Fitting a nanobody to an acidic helical surface

A protein surface that mixes carboxylates with hydrocarbon poses an awkward chemical problem. A binder gains by covering the greasy parts, but in doing so it strips water from the neighboring acids, which then need new partners. The site here, on a DUF7674 family protein from Gammaproteobacteria, is such a surface, with aspartate and glutamate set among aliphatic and aromatic side chains, mostly on helices.

The target sequence: MDSYSELLDYIVSLDSKYQEVWDSEENYHRNEDGDSTMCGVLSEFGQYLQDHQSLESLPYLEPLFQFIEAEADSQSDLGGSIRVCFLENLSHTEAGKKLEKYMGKRTFHYYNGGTFPWNT

The starting nanobody: QWQLVESGGGLVQAGGSLRLSCTASGFGSIIRLMAWYRQTAGNEREWVAFILRSGRILYAKSVKGRFTISRDNAKNTVYLQMNSLKPEDTAVYYCATLALSPETGTRKLYWGQGTPVTVSS

Predicted starting complex, target first:
């Protein structure tokens, strides 16, 4: 996954309602040309999950966190953005606590502020 | 006018194999992702496998190691090779694709009509 646009494709395929959040005038992670970054997409998605009224009922949490675990230790823009813009932002939140049961070892390490790379 | 045409479903004994096909045509924009979902009566559609435009593949945990998604870009066709089938795999299988809506210019997931798969014990 090499672009924020492809990451957005993946997330919207899991949850089409996220498209409305992404397109909102309140989304400051999208610039005036409609462009963004991996970090921007993941920051907005993390906030979407935190604001979700029925977070634990979402049917895609398991495949989502399989993807997160697979990429969390990557030395890529995607991996860095997952650690800093998604997992760190979930730390110490009610949403983060509810999502802990889906976290693998690498995901949980970075969610708790662990240093890159995983091999500690 | 866009079309998603699924085929390959049917009845098979447990331990058997099936190969599903889905051909996309008539989309006015680039197909950004192709996927398979499945649905049992009384339940929501369940993700099975995705193949992204970059070629990255994702599988649901319940099918990983048994199912293989692939595509033929020249034919705009995605396949699902289903091996070691179990009675729990019984469902209607839906082809899905992500493309930009001509009405809004935003991402939309488009669905085929579904192909039934029955795995008998």
């Amino acid at each position: 996954m090499d672009s924020y646009s492809e990451l957005l494709d993946y997330i919207v395929s899991l949850d089409s309602k996220y498209q409305e959040v992404w397109d909102s005038e309140e989304n400051y992670h999208r610039n005036e040309d409609g462009d963004s970054t991996m970090c921007g997409v993941l920051s907005e998605f993390g906030q979407y999950l935190q604001d979700h009224q029925s977070l634990e009922s979402l049917p895609y949490l398991e495949p989502l966190f399989q993807f997160i675990e697979a990429e969390a230790d990557s030395q890529s823009d995607l991996g860095g953005s997952i650690r800093v813009c998604f997992l760190e932002n979930l730390s110490h939140t009610e949403a983060g606590k509810k999502l802990e049961k889906y976290m693998g070892k690498r995901t949980f390490h970075y969610y708790n502020g662990g240093t890159f790379p995983w091999n500690t | 006018q866009w079309q998603l045409v699924e085929s390959g479903g049917g009845l098979v004994q447990a331990g058997g194999s099936l190969r599903l096909s889905c051909t996309a045509s008539g989309f006015g924009s680039i197909i950004r992702l192709m996927a398979w979902y499945r649905q049992t009566a009384g339940n929501e559609r369940e993700w099975v496998a995705f193949i992204l435009r970059s070629g990255r593949i994702l599988y649901a945990k319940s099918v990983k190691g048994r199912f293989t998604i692939s595509r033929d870009n020249a034919k705009n066709t995605v396949y699902l090779q289903m091996n070691s089938l179990k009675p729990e795999d019984t469902a209607v299988y839906y082809c899905a694709t992500l493309a930009l809506s001509p009405e809004t210019g935003t991402r939309k997931l488009y669905w085929g009509q579904g192909t039934p798969v029955t795995v008998s014990s």

All structures were computed, and every verdict on binding is a prediction drawn from a modeled interface, not a measurement. Residues are numbered sequentially along each chain, not by an antibody scheme.

In the starting model, the nanobody's Arg32 in CDR1 and Arg107 in CDR3 both formed salt bridges with target Asp9, while CDR2 reached target residues including Glu6, Tyr10, Phe67 and Glu71. A script made each mutant by editing the current lead, the best nanobody up to that point.

Arg32 to Leu in CDR1, with Leu109 to Tyr in CDR3, was predicted to impair binding severely. Arg32 had bonded to target Ser5 as well as Asp9, whereas Leu109 only grazed target Ser13. The mutant could not be placed reliably, so its contacts are unknown, but leucine can supply neither a charge nor a side-chain hydrogen bond.

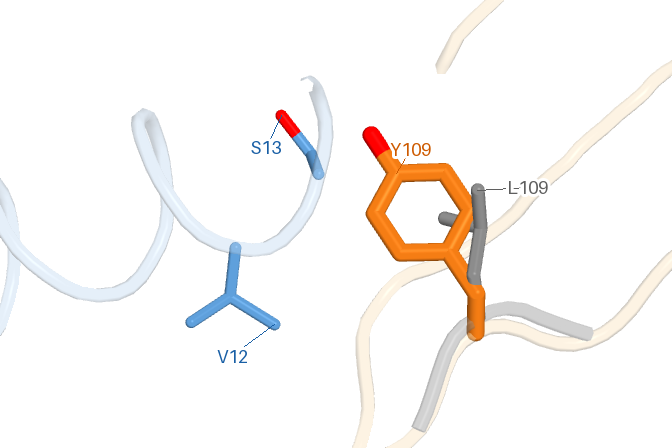
Leu109 to Tyr, overlaid on the earlier pose near target Val12 and Ser13, with the old side chain gray, the new one orange and target residues blue. Each close-up shows one of several predicted models, with close polar atoms joined by dashes; the description keeps to bonds found in a majority of the models.

Leu33 to Tyr in CDR1, with Leu109 to Glu, also greatly reduced predicted binding. Leu33 had rested against target Ser13, and no dependable complex emerged after the edits. A larger ring may have crowded the interface, or the new acid may have been repelled by the acidic target.

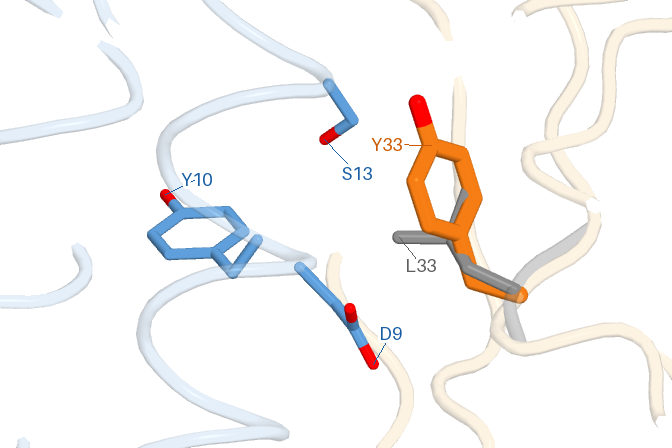
Leu33 to Tyr, overlaid on the earlier pose beside target Asp9, Tyr10 and Ser13.

With Arg56 to Tyr and Leu58 to Tyr, both in CDR2, predicted binding was essentially unchanged. Position 56 traded its salt bridge to target Glu71 for a hydrogen bond and gained packing against target Met1 and Phe67. Tyr58 left target Tyr10 and bonded to the target backbone at Gln66 and Phe67. Contacts lost by the nanobody's Phe50 and Ser54 may have offset the gains, and the starting design remained the current lead.

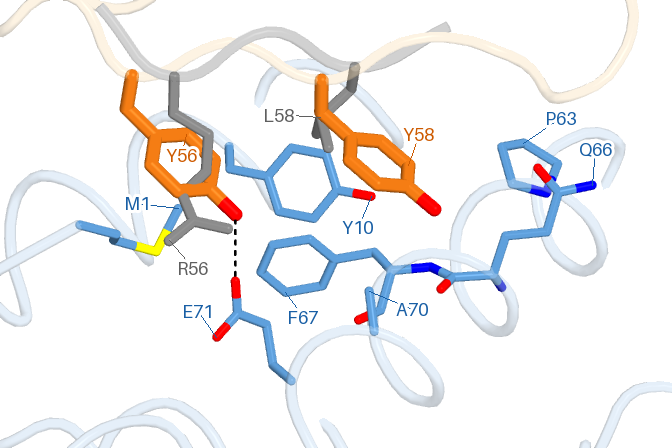
Arg56 to Tyr and Leu58 to Tyr among target Met1, Tyr10, Gln66, Phe67 and Glu71.

Arg56 to Tyr, paired with Thr106 to Ile in CDR3, was expected to enhance affinity greatly. In place of arginine's salt bridge, Tyr56 lay against target Met1, Phe67 and Glu71 and hydrogen-bonded to that glutamate. A ring tipped with a hydroxyl plausibly suits a greasy patch with an acid at its edge. Ile106 touched target Gln19 less than threonine had, while the nanobody's Leu52 and Leu98 gained packing and its Tyr37 and Phe50 lost contacts. Neither edit can take sole credit, and both entered the current lead.

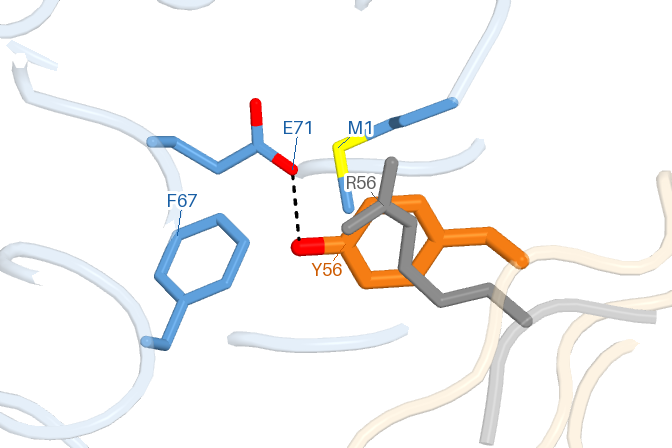
Arg56 to Tyr with target Met1, Phe67 and Glu71.

The mutant carrying Ser29 to Leu in CDR1 and Arg53 to Glu in CDR2 was predicted to bind better. Position 29 had no lasting contact before or after, and position 53 merely brushed target Glu6 in both forms. The contacts do not explain the gain. Both edits were carried forward.

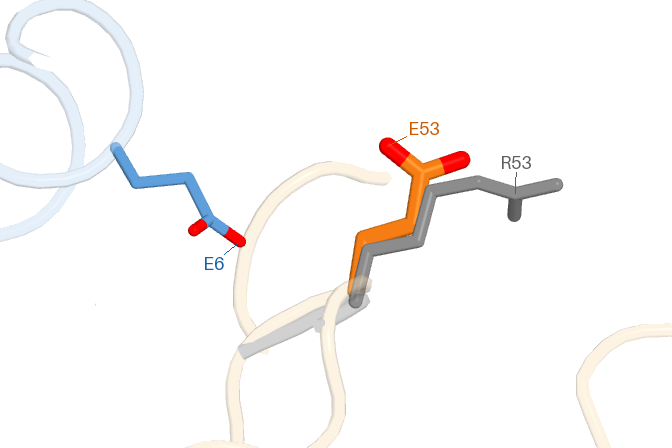
Arg53 to Glu near target Glu6.

For Arg32 to Leu with Tyr56 to Trp, the predicted effect was strongly negative. Leu32 still touched target Asp9, but the salt bridge and the hydrogen bond to target Ser5 were gone. Trp56 lay against target Met1, Tyr10 and Phe67 but no longer bonded to Glu71. Two target acids thus lost polar partners, which packing apparently could not replace.

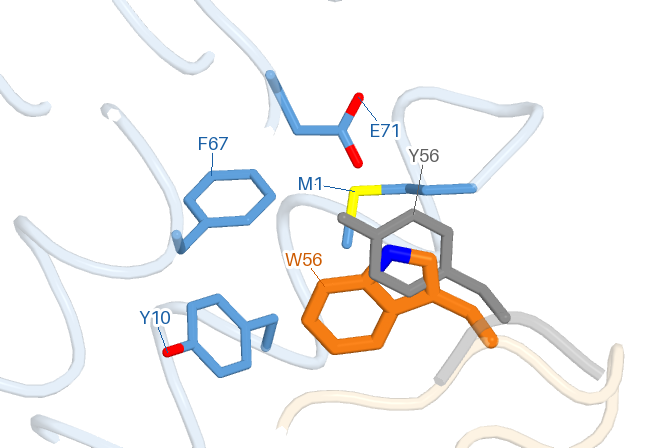
Tyr56 to Trp with target Met1, Tyr10, Phe67 and Glu71.

Leu58 to Tyr, together with Leu98 to Val in CDR3, was expected to reduce affinity sharply. Leu58 had touched target Phe67, and tyrosine added bonds to the target backbone there and at Gln66. Val98 kept leucine's target partners, Asp9, Val12 and Ser13. Elsewhere, the nanobody's Ser54 and Arg107 lost backbone hydrogen bonds, suggesting a subtly disturbed fit.

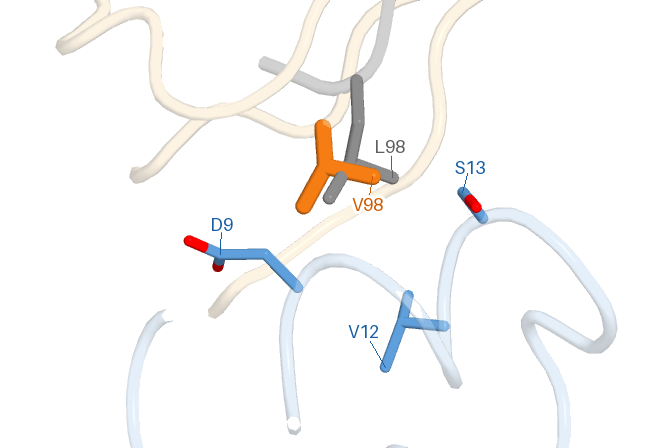
Leu98 to Val against target Asp9, Val12 and Ser13.

Leu52 to Arg in CDR2 and Leu98 to Arg gave a mutant predicted to bind far worse. Leu52 had covered target Met1 and Glu6, and Leu98 the helix around target Val12. No trustworthy arrangement was found for the arginines. Although both positions adjoin acids, they may be too enclosed for long, charged side chains.

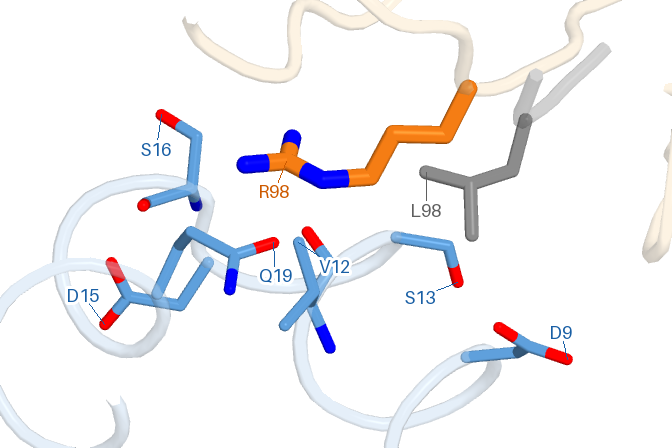
Leu98 to Arg, superimposed on the earlier pose near target Asp9, Val12, Ser13 and Asp15.

With Tyr59 to Gln in CDR2 and Arg107 to Tyr, predicted binding fell steeply. Tyr59 had only skimmed target Gln66, but Arg107 had made polar bonds to target Ser5, Asp9 and Gln19 while lying along Leu8 and Val12. The mutant's placement was uncertain. Losing arginine's combination of reach and charge is the likelier cause, though the edits were not separated.

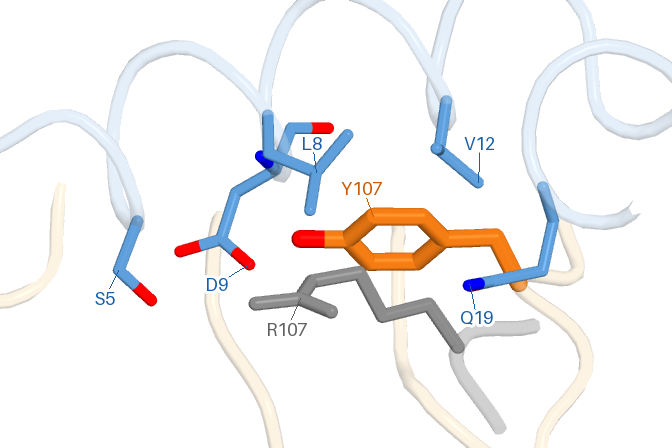
Arg107 to Tyr, superimposed on the earlier pose with target Ser5, Leu8, Asp9, Val12 and Gln19.

Arg32 to Asn with Ser54 to Tyr in CDR2 was predicted to impair binding heavily. Ser54 had held target Glu6 through both its backbone and its hydroxyl, a close arrangement that tyrosine would struggle to copy. Asparagine, short and neutral, could not reproduce the salt bridge to target Asp9. The modeling gave no reliable view of the new contacts.

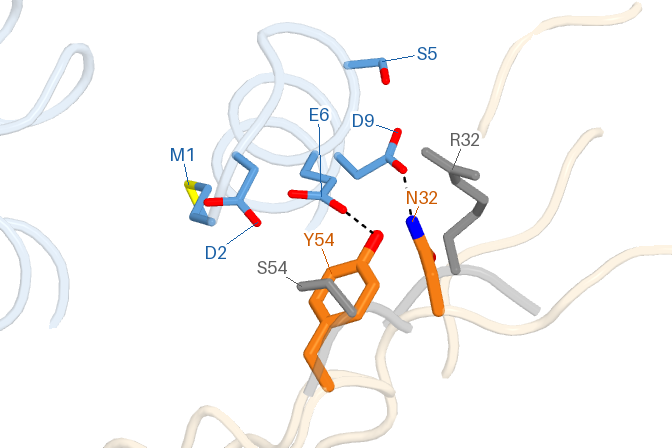
Arg32 to Asn and Ser54 to Tyr near target Ser5, Glu6 and Asp9.

Leu98 to Val with Ser101 to Asp, both in CDR3, had a large negative predicted effect. Valine again retained the contacts with target Asp9, Val12 and Ser13, and position 101 had no stable partner in either form. The contacts offer little explanation, although looser packing or added negative charge could have contributed.

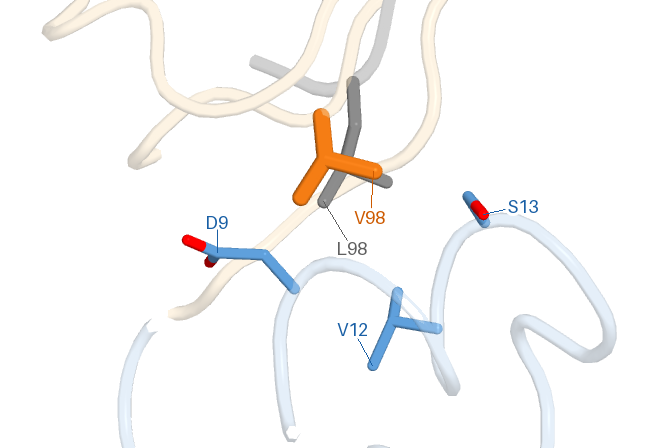
Leu98 to Val beside target Asp9, Val12 and Ser13.

Leu29 to Glu with Leu98 to Val was likewise predicted to bind much worse. Position 29 stayed off the target and Val98 kept the same neighbors, but the nanobody's Arg32 and Arg107 both lost their hydrogen bonds to target Ser5. Valine had now fared badly alongside three different edits, which suggests that leucine's extra length mattered.

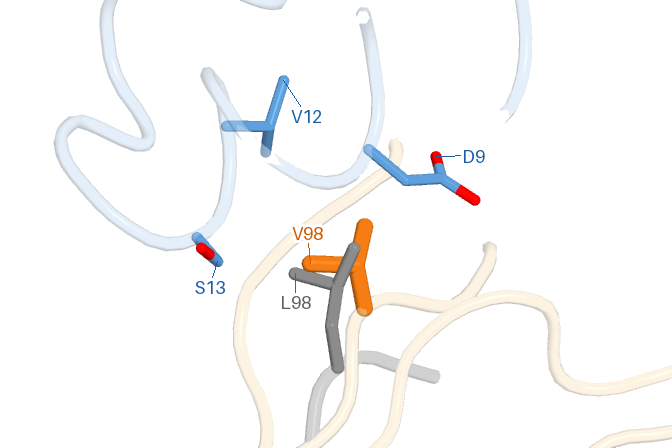
Leu98 to Val facing target Asp9, Val12 and Ser13.

Leu52 to Phe with Leu58 to Tyr was expected to reduce affinity substantially. Phe52 added target Tyr10 to leucine's contacts, and Tyr58 kept target Phe67 while bonding to Glu71. However, the nanobody's Leu33 came away from target Tyr10 and Ser13, and its Tyr56 from target Phe67. The larger rings may have gained their contacts by displacing others.

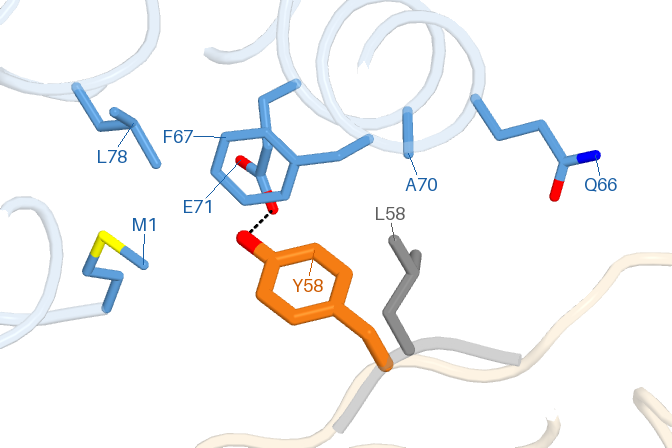
Leu58 to Tyr among target Gln66, Phe67, Ala70 and Glu71.

With Leu33 to Asn and Arg107 to Tyr, predicted binding was greatly reduced. The edits put a polar amide where leucine had covered target Tyr10 and Ser13, and removed a positive charge from beside target Asp9. Either could have been costly, and no credible complex was available to tell them apart.

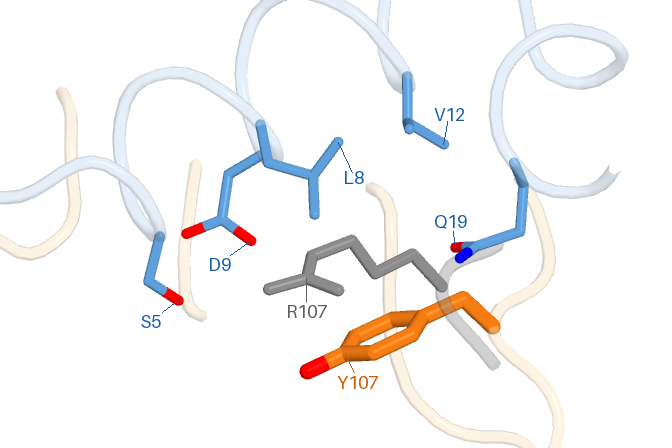
Arg107 to Tyr, laid over the earlier pose beside target Ser5, Leu8, Asp9, Val12 and Gln19.

Arg32 to Tyr with Ile106 to Asn was predicted to bind far worse. Ile106 had made only glancing contact with target Gln19, so suspicion falls mainly on the loss of Arg32's bonds to target Ser5 and Asp9. The new geometry was unresolved, but the outcome matched those of the other mutants lacking this arginine.

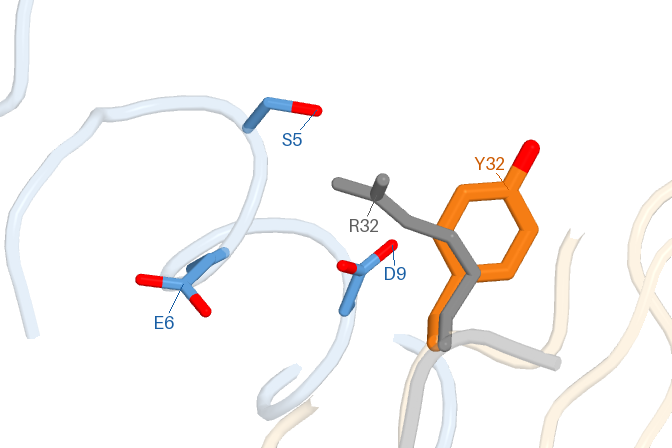
Arg32 to Tyr, laid over the earlier pose near target Ser5, Glu6 and Asp9.

Ile57 to Lys in CDR2 and Lys108 to Thr in CDR3 were together predicted to improve binding. Neither position engaged the target consistently before or after, so direct contacts do not account for the result. Both adjoin interface residues and might have influenced loop shape. This mutant became the current lead.

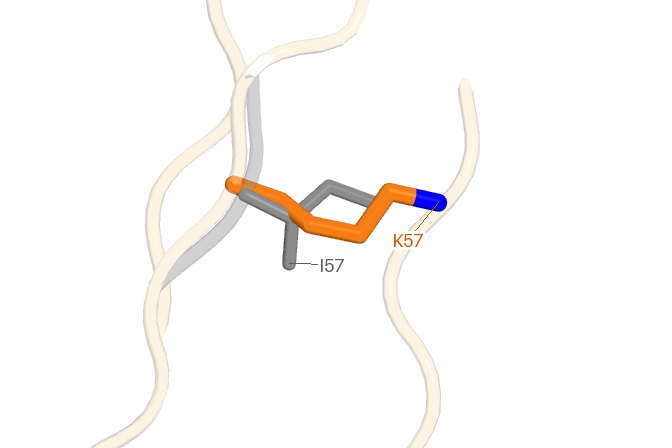
Ile57 to Lys, with no target residue near enough to be drawn.

Leu52 to Asn with Leu98 to Trp was expected to reduce affinity drastically. Leu52 had sat against target Met1 and Glu6, and Leu98 against target Asp9, Val12 and Ser13. The mutant could not be positioned with any certainty. Asparagine offers less hydrocarbon to cover the methionine, and tryptophan may have been too bulky to fit against the helix.

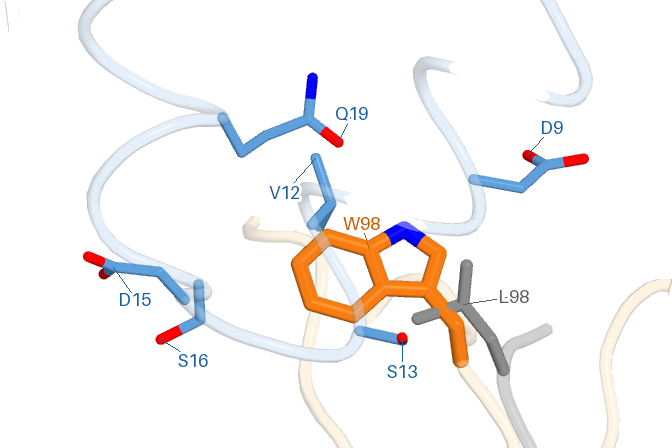
Leu98 to Trp, overlaid on the earlier pose near target Asp9, Val12, Ser13 and Gln19.

For Leu52 to Arg with Glu53 to Arg, the predicted effect was strongly negative. Leu52 had covered target Met1 and Glu6, while Glu53 scarcely reached that glutamate. The mutant had no well-defined placement. As with the earlier arginine at position 52, a nearby acid apparently did not compensate for giving up a compact hydrophobic side chain, though restoring Arg53 may also have contributed.

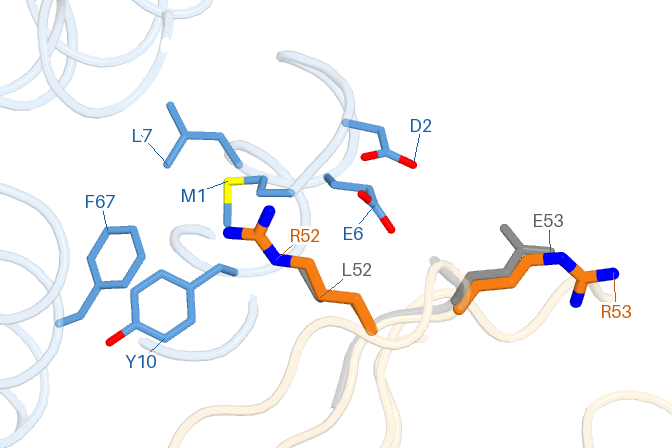
Leu52 to Arg and Glu53 to Arg, superimposed on the earlier pose near target Met1, Asp2, Glu6 and Tyr10.

The best design overall was the mutant that introduced Ile57 to Lys and Lys108 to Thr, on top of Ser29 to Leu, Arg53 to Glu, Arg56 to Tyr and Thr106 to Ile. It was predicted to bind far better than the starting nanobody, and its interface was modeled with confidence.

The final nanobody: QWQLVESGGGLVQAGGSLRLSCTASGFGLIIRLMAWYRQTAGNEREWVAFILESGYKLYAKSVKGRFTISRDNAKNTVYLQMNSLKPEDTAVYYCATLALSPETGIRTLYWGQGTPVTVSS

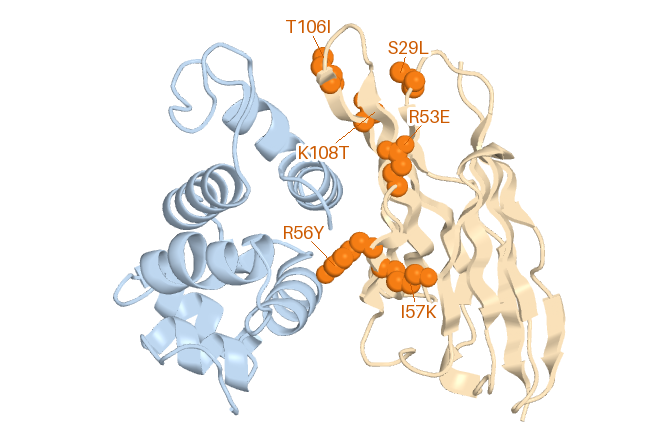
The whole final complex, with the target pale blue, the nanobody pale orange and the side chains that differ from the start as orange spheres.

The predictions favor a binder that gives this site's acids polar partners while covering the hydrocarbon between them. On this nanobody, that means arginines at 32 and 107 for target Asp9 and Ser5, a small hydrogen-bonding serine at 54 for target Glu6, and a tyrosine at 56 that bonds to target Glu71 while covering Met1 and Phe67. Around them, the models prefer leucines at 33, 52, 58 and 98, which together cover target Met1, Tyr10, Val12, Ser13 and Phe67.

The predictions disfavor removing either arginine, enlarging Tyr56 to tryptophan, shortening Leu98 to valine, or exchanging those leucines for polar, charged or bulky aromatic side chains, even where a ring adds contacts. Because every edit was made as one of a pair, each of these preferences remains an inference.